A tryptophan on a loop of the target, formamidopyrimidine-DNA glycosylase from Verrucomicrobiota, stands out at this site, with several side chains of the starting nanobody gathered around its ring.

Target sequence: MPELAEVEYFRKRWNPGLGRVVRAVRLNPQARVGRGGDVPAMTKALVGAKLLESFAAAKQMAFRFSGKVWIGVHLGMTGRLEAGDADREPTPYDHFKLMMTGGKELAFVDPRQFGRILFWQGEGVPPWWEKIPPAILSPEFTVGVVEVFLRRRARTAIKAVLLMQERFPGIGNWMADEVLWRAGFHPMAKAGSFGPKSVRKLHTTLREVCAEAMEVIGKDWSDPPDSWLFNHRWKDGGRCPRSKRPLVREDVGGRTTCWSPVRQVLGAERR

Starting nanobody: DVQLQASGGGSVQAGGSLRLSCVASQNLSDFNSTGWYRQVPGSQRERVALIREESMIYAGSVEGRFTISRDNAKNSIYLQMNNLKPEDSAVYYCRARSEKAYWGQGTQVTVSS

Folding the sequences together gives this model.
């Protein structure tokens, strides 16, 4: 599933459309990505509109067009954005396309169709965009905000808490494992057990992992460094890149979770 | 250790198509990414197409013309190359990555005008 940095990378794949005008809209009427939307109104509003700018936040993207038109994109599990010209080969999963001036195509490709296209036209920003919580890299994401949320979720395992988009927008399965591994906290540690030093460390580590992921993956999809847990968590029998000792890879709360038992010991969070 | 066997290269005229195949000696699920790179003599290898998890990414120069795919049952990775251009001529290498990168032997693709 695309997380914070992957979404930023894919947002930029539609950059060839910036400054161009929509000539036609193609939405597969059988596709689930347009569900619950007013496809005729969206099509009418988009034809003749110019793509002005784009944004990524959490696990979502927004594309602003002239005429106060907005398209939201959520990639789901398998969604990706592509751009091409007249020699682009269509795929069976081109569920939404914008045919642009200058012979450019902007495509949303989604084999599993868990993604979503949103439409809004009006003053200001769309309601579905405005409600996204403050980004982890923003100044509004403070140690105090983290502390209050952990207390509210006191009996919940920290791995599950980090996956809650209400407070940790854009953090998914691999980023949560990376954060806990770097910070040295066991994924099953109760959120209410985190002492003040551990809350500060969690906050710092969340921002570090997000910033590094944006620079490596968000920028140009570069290979994550071998020093990250990321490269070692995909199969059983992996070894920790810091301790060189075996990793554990188990299901925690319905999610594959990977951690280092020698680094991430229950009780360490109480400080 | 991990072995990757690439095949399917050859000579074709501009506008033609080729399909590259790469067979891995172990399950593709053991890798965090699998993909294709290419190299022109005197240059560094450049990324052509990659599968990471379920996401597929392409170099801008091939986006819309090339399609990466895999078949987990056959431990195989494919690159369908359509509308080939002379600048696509290169040695093509498959790569599988986990804690380190594993490379296949190259297969030559030559596109004539």
């Amino acid at each position: 599933m695309p997380e914070l940095a992957e979404v930023e990378y894919f947002r930029k794949r539609w950059n060839p459309g910036l400054g161009r005008v929509v000539r036609a809209v193609r939405l597969n009427p059988q596709a689930r990505v347009g569900r619950g939307g007013d496809v005729p109104a969206m099509t009418k509003a988009l034809v003749g509109a110019k793509l002005l700018e784009s944004f990524a936040a959490a696990k979502q993207m927004a594309f602003r067009f002239s005429g106060k038109v907005w398209i939201g994109v959520h990639l789901g599990m398998t969604g990706r954005l592509e751009a091409g010209d007249a020699d682009r080969e269509p795929t069976p999963y081109d569920h939404f396309k914008l045919m642009m001036t200058g012979g450019k195509e902007l495509a949303f490709v989604d084999p599993r169709q868990f993604g979503r296209i949103l439409f809004w036209q009006g003053e200001g920003v769309p309601p579905w965009w405005e409600k996204i919580p403050p980004a982890i890299l923003s100044p509004e994401f403070t140690v105090g905000v983290v502390e209050v949320f952990l207390r509210r979720r006191a009996r919940t395992a920290i791995k599950a808490v980090l996956l809650m988009q209400e407070r940790f927008p854009g953090i998914g399965n691999w980023m949560a494992d990376e954060v806990l591994w770097r910070a040295g906290f066991h994924p099953m540690a109760k959120a209410g057990s985190f002492g003040p030093k551990s809350v500060r460390k969690l906050h710092t580590t969340l921002r570090e992992v997000c910033a590094e992921a944006m620079e490596v993956i968000g920028k140009d999809w570069s290979d994550p460094p071998d020093s990250w847990l990321f490269n070692h968590r995909w199969k059983d029998g992996g070894r920790c890149p810091r301790s060189k000792r075996p990793l554990v890879r188990e299901d925690v709360g319905g999610r594959t979770t990977c951690w280092s038992p020698v680094r991430q010991v229950l009780g360490a969070e109480r400080r | 250790d991990v072995q990757l066997q690439a095949s399917g290269g050859g000579s074709v005229q501009a506008g033609g198509s080729l399909r590259l195949s790469c067979v891995a000696s172990q399950n593709l699920s053991d890798f965090n990414s699998t993909g294709w790179y290419r190299q022109v003599p005197g240059s560094q290898r450049e990324r052509v197409a990659l599968i990471r998890e379920e996401s597929m990414i392409y170099a801008g120069s091939v986006e819309g013309r090339f399609t990466i795919s895999r078949d987990n049952a056959k431990n195989s990775i494919y690159l369908q190359m359509n509308n080939l251009k002379p600048e696509d001529s290169a040695v093509y290498y498959c790569r599988a990555r986990s804690e380190k990168a594993y490379w296949g032997q190259g297969t030559q693709v030559t596109v004539s005008s």

That tryptophan is the target's W221. Numbering runs sequentially along each chain and follows no antibody scheme. Every structure here is computed, and every verdict on binding is drawn from those models without any measurement. Each variant changes the incumbent, the best binder so far, and is compared with it.

## Variant 1: positions 97 and 98

Q: In the binder's CDR3, R97 forms salt bridges with target D223 and D226, while S98 grazes target N231. What does R97->K + S98->G do?

A: It is predicted to boost binding and becomes the incumbent. K97 keeps only the D226 bridge, and binder E99 gains hydrogen bonds to target H232 and the R239 backbone. Glycine may let the loop settle differently, but the changes share the credit.

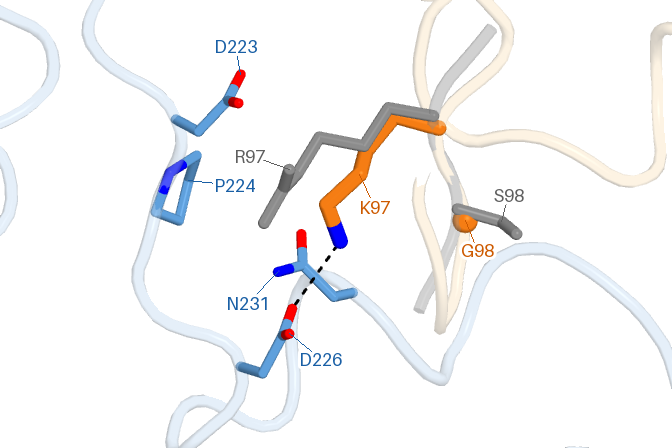
R97->K + S98->G near target D223, D226 and N231, with old side chains gray, new ones orange and target residues blue. Dashes in these pictures mark polar contacts in a single prediction; the discussion ignores those that don't recur across predictions.

## Variant 2: positions 30 and 99

Q: Binder D30, in CDR1, rests against target K235, and binder E99 hydrogen-bonds to target N231, H232 and R239. How does D30->G + E99->P fare?

A: It scores level with the incumbent, which stays. G30 only skims the target, and P99 lies against H232 without the hydrogen bonds, suggesting that those bonds are dispensable.

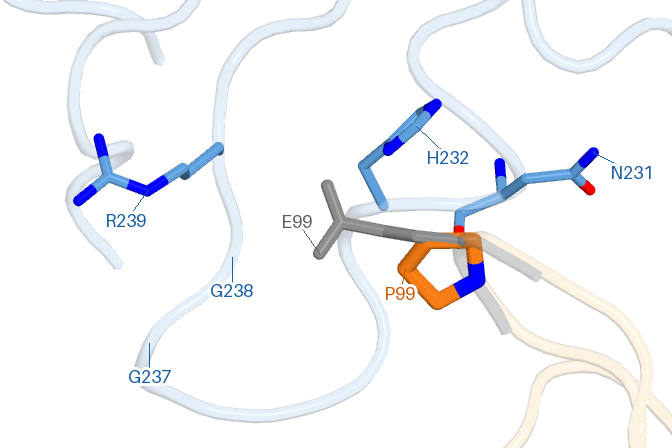
E99->P beside target N231, H232 and R239.

## Variant 3: position 30

Q: What if D30->N removes the binder's charge beside target K235?

A: The change is predicted to be harmless but is not kept. N30 still leans on K235, so that contact apparently needs no charge pairing.

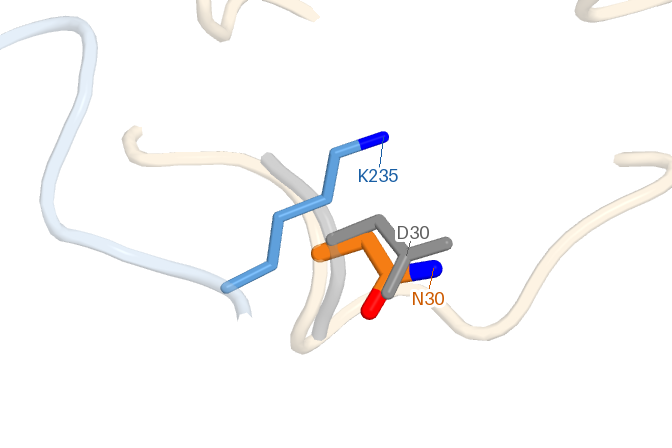
D30->N next to target K235.

## Variant 4: positions 58 and 95

Q: Binder Y58, in CDR2, brushes target Y9, R80 and E82, and binder R95, in CDR3, forms a salt bridge with target D223. What follows from Y58->N + R95->H?

A: Predicted affinity is far lower. N58 stays marginal, and H95 has no stable contact. The lost bridge is a plausible cause, even though binder R52 picks up D223, but this variant cannot separate the changes.

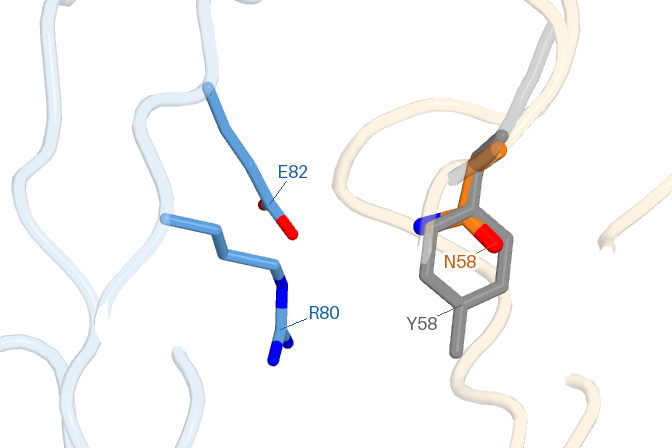
Y58->N with target R80 and E82.

## Variant 5: position 54

Q: In CDR2, binder E54 touches target T78 and forms a salt bridge with target R112. Does E54->Q matter?

A: Predicted affinity is about the same, and the incumbent stands. Q54 still meets T78 and hydrogen-bonds to R112, so a neutral amide seems adequate here.

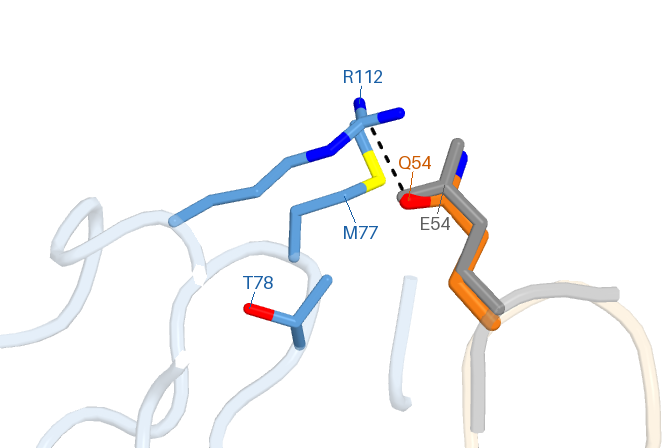
E54->Q among target M77, T78 and R112.

## Variant 6: position 30

Q: How does D30->S, which shortens the binder side chain lying against target K235, compare?

A: It ties with the incumbent and is set aside. S30 hardly reaches K235, which suggests that the contact itself contributes little.

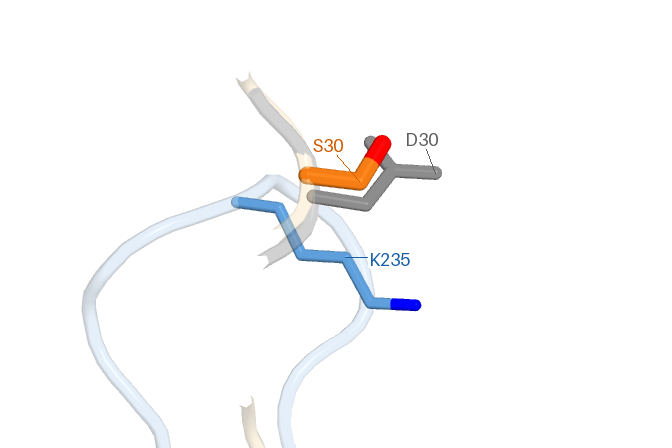
D30->S near target K235.

## Variant 7: position 95

Q: What does R95->H do alone, at the binder's salt bridge to target D223?

A: It scores far below the incumbent. Histidine, shorter and mostly uncharged, scarcely reaches D223. This change is enough to account for a drop like that of variant 4, probably because the aspartate needs a long, positive partner here.

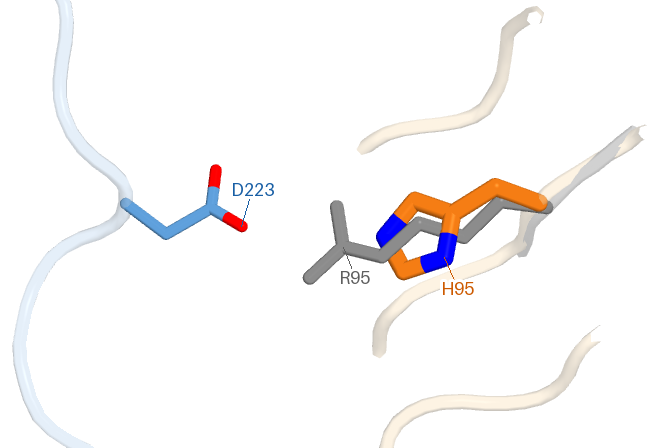
R95->H opposite target D223.

## Variant 8: position 57

Q: Binder I57, in CDR2, nestles among the rings of target Y9, F10 and W221. What happens with I57->Y?

A: The change is predicted to be harmful. Y57 meets Y9 and W221 but misses F10, and binder R47 stops leaning on W221, although binder R52 gains polar contacts. The larger, more polar ring may fit this patch awkwardly.

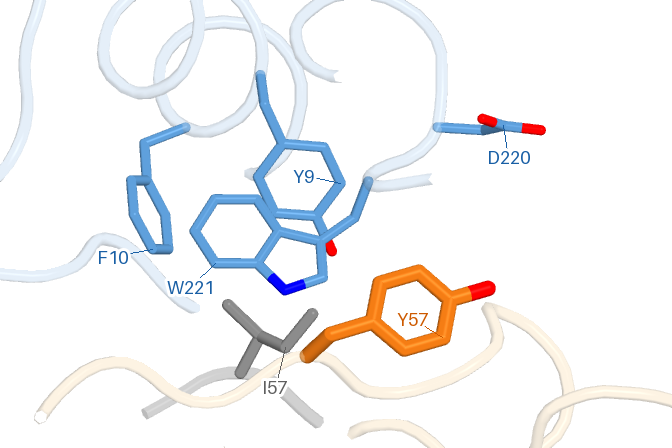
I57->Y amid target Y9, F10 and W221.

## Variant 9: position 57

Q: And what of I57->V, a smaller binder residue facing the same target rings?

A: It scores alongside the incumbent, so isoleucine stays. V57 touches Y9 and W221 but also misses F10, making that lost contact an unlikely explanation for tyrosine's result.

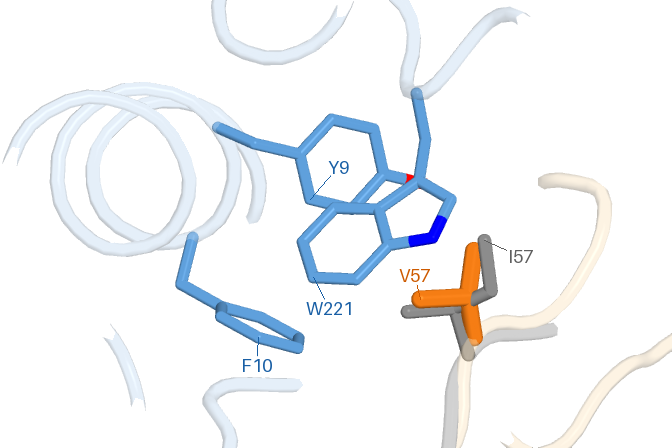
I57->V facing target Y9, F10 and W221.

## Variant 10: position 53

Q: Binder E53, in CDR2, lies against target W234. What is the effect of E53->M?

A: Predicted affinity is higher, and the change is carried forward. M53 reaches target W174 and F230 as well as W234, and a flexible, nonpolar chain probably suits these rings better than a carboxylate does. Binder E54 slips off target T78. Binder R52 gains bonds to target W221, S222 and D223, though it also does so in the inferior variant 8.

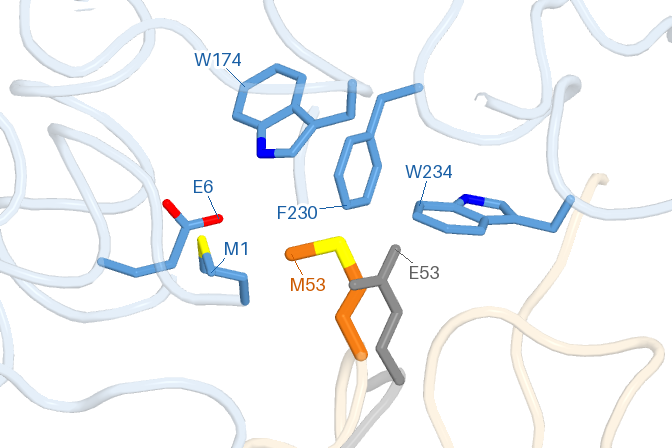
E53->M with target E6, W174, F230 and W234.

## Variant 11: positions 56 and 57

Q: In the binder's CDR2, M56 rests on target R80, and I57 on target Y9, F10 and W221. Where does M56->Q + I57->Y land?

A: It is equivalent by the score and is not adopted. Q56 adds a hydrogen bond to R80, binder E63 gains a salt bridge to target R13, and Y57 again misses F10. The new bonds may offset tyrosine's cost, but the incumbent has also changed since variant 8.

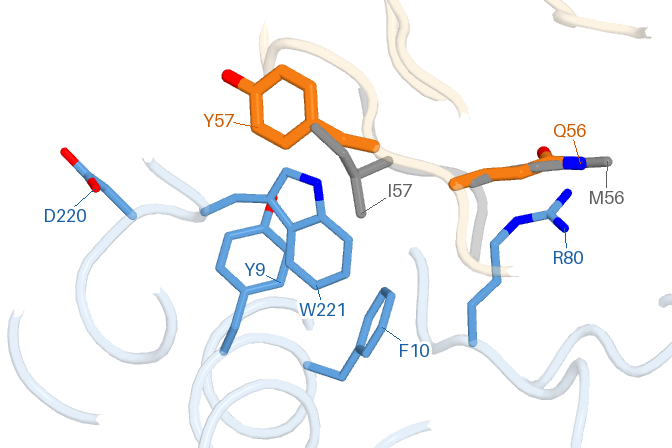
M56->Q + I57->Y near target Y9, F10, R80 and W221.

## Variant 12: positions 50 and 58

Q: Binder L50, in CDR2, only grazes target W221, as binder Y58 does target Y9, R80 and E82. What comes of L50->T + Y58->L?

A: The pair is predicted to be harmless, leaving the incumbent in place. T50 remains peripheral, and L58 hydrogen-bonds to target R13 through its own backbone. Neither original side chain appears essential.

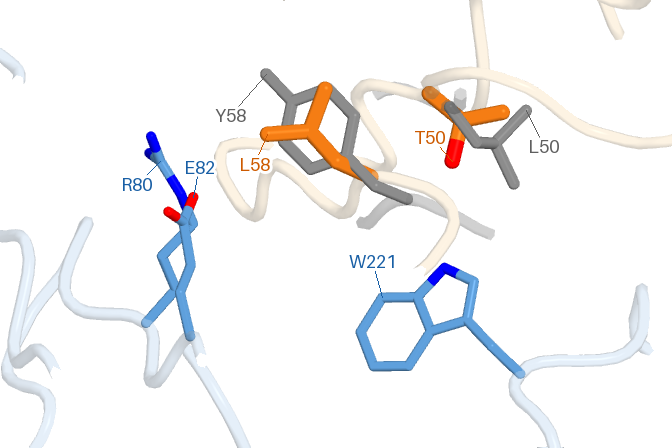
L50->T + Y58->L with target R80, E82 and W221.

## Variant 13: positions 32 and 57

Q: Binder N32, in CDR1, touches target F230 and W234 and hydrogen-bonds to target N231, while binder I57 meets target Y9, F10 and W221. How does N32->A + I57->V perform?

A: It is superior by the score and takes over as incumbent. Both smaller residues keep their aromatic neighbours, though the bond to N231 goes. Valine's earlier tie hints that alanine matters, perhaps by sparing an amide from burial against rings, but alanine is not tested alone.

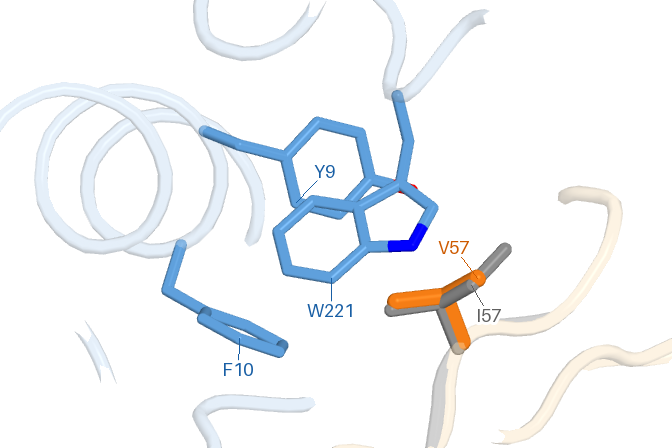
I57->V beside target Y9, F10 and W221.

## Variant 14: position 54

Q: Binder E54 lies on target T78 and pairs with target R112. What does E54->N bring?

A: Predicted binding hardly shifts, and glutamate is retained. N54 loses the salt bridge and only brushes target M77 and T78, so this charge pair seems to add little.

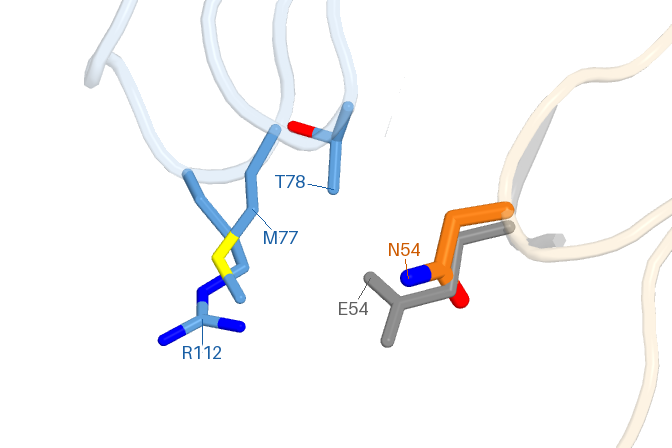
E54->N near target M77, T78 and R112.

## Variant 15: positions 32 and 98

Q: Binder A32 sits against target F230 and W234, and binder G98 lightly contacts target D226 and N231. What results from A32->Q + G98->M?

A: The pair is predicted to diminish binding. Q32 hydrogen-bonds to N231 and M98 reaches target K235, but binder E99 loses its backbone bond to N231 and its hold on target H232. Added bulk at either position may displace CDR3.

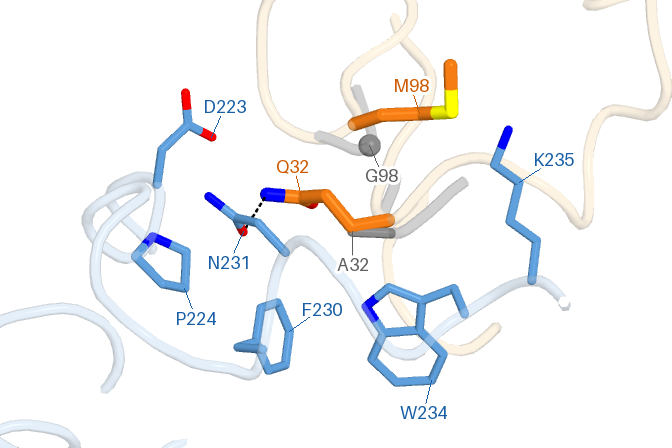
A32->Q + G98->M around target F230, N231, W234 and K235.

## Variant 16: positions 50 and 98

Q: Binder L50 skims target W221, and binder G98 skims target D226 and N231. How does L50->M + G98->L turn out?

A: It is inferior by the score. M50 stays marginal and L98 meets target K235, while binder A32 leaves target F230 and W234, and binder E99 loses its backbone bond to N231. Variant 2 tolerates losing that bond, so a wider shift caused by bulk at 98 seems likelier, though that change is not isolated.

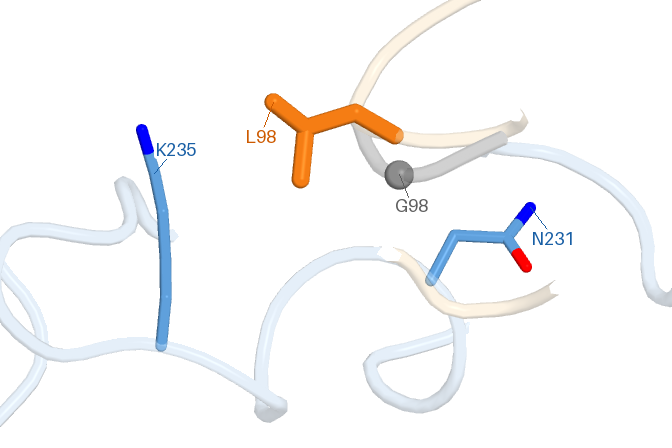
G98->L by target N231 and K235.

## Variant 17: position 58

Q: Binder Y58 makes glancing contact with target Y9, R13, R80 and E82. Does Y58->H make a difference?

A: It scores about even with the incumbent and is not kept. The H58 backbone hydrogen-bonds to R13, while binder A32 loses touch with target W234. As with leucine, the side chain at 58 seems to matter little.

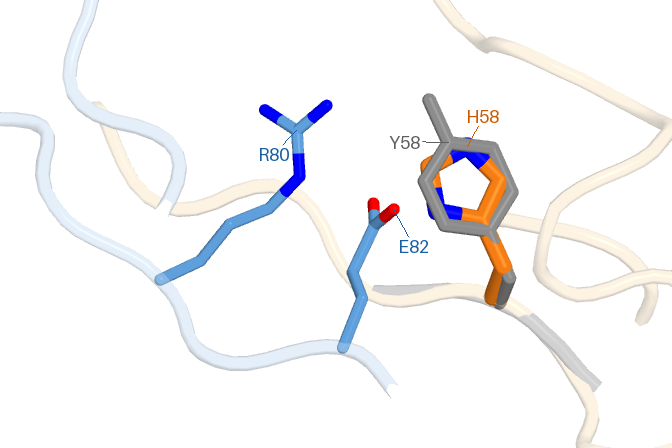
Y58->H alongside target R80 and E82.

## The overall best

The best design is variant 13, which carries N32->A + E53->M + I57->V + R97->K + S98->G. It scores far above the starting nanobody, and its interface is predicted with confidence.

Final sequence: DVQLQASGGGSVQAGGSLRLSCVASQNLSDFASTGWYRQVPGSQRERVALIRMESMVYAGSVEGRFTISRDNAKNSIYLQMNNLKPEDSAVYYCRAKGEKAYWGQGTQVTVSS

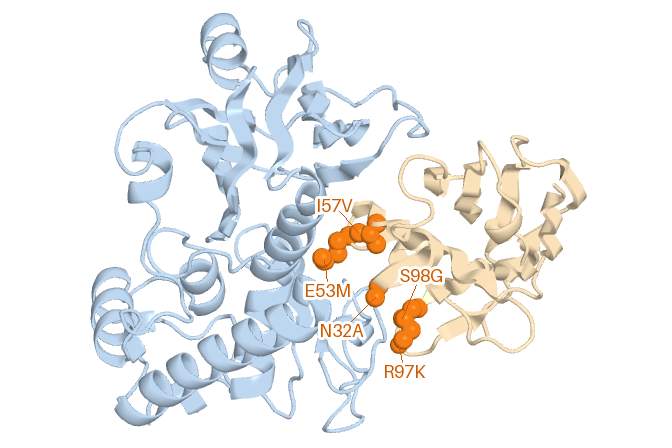
The whole final complex, with the target pale blue, the binder pale orange and side chains that differ from the start as orange spheres.

## What this target wants

The predictions favor positive side chains facing the target's acidic loop, above all binder R95 opposite target D223, with binder K97 opposite target D226. On the target's aromatic surfaces they favor nonpolar binder residues: methionine at 53 against W174 and W234, alanine at 32 against F230 and W234, and valine or isoleucine at 57 against Y9, F10 and W221. Glycine at binder position 98 also appears suitable, though its support, like alanine's, comes from paired changes.

Binder R47, R52 and S55 surround target W221, and the binder's framework residues E63 and K85 pair with target R13 and D87, but their importance is untested. Binder positions 30, 54 and 58 tolerate substitution without predicted gain.

The models argue against histidine at binder position 95 and glutamate at 53 and, less firmly, against tyrosine at 57 and bulk at 98. Added hydrogen bonds do not reliably raise predicted affinity, so the favored binder keeps its arginine on target D223 and fits modest nonpolar side chains against the target's rings.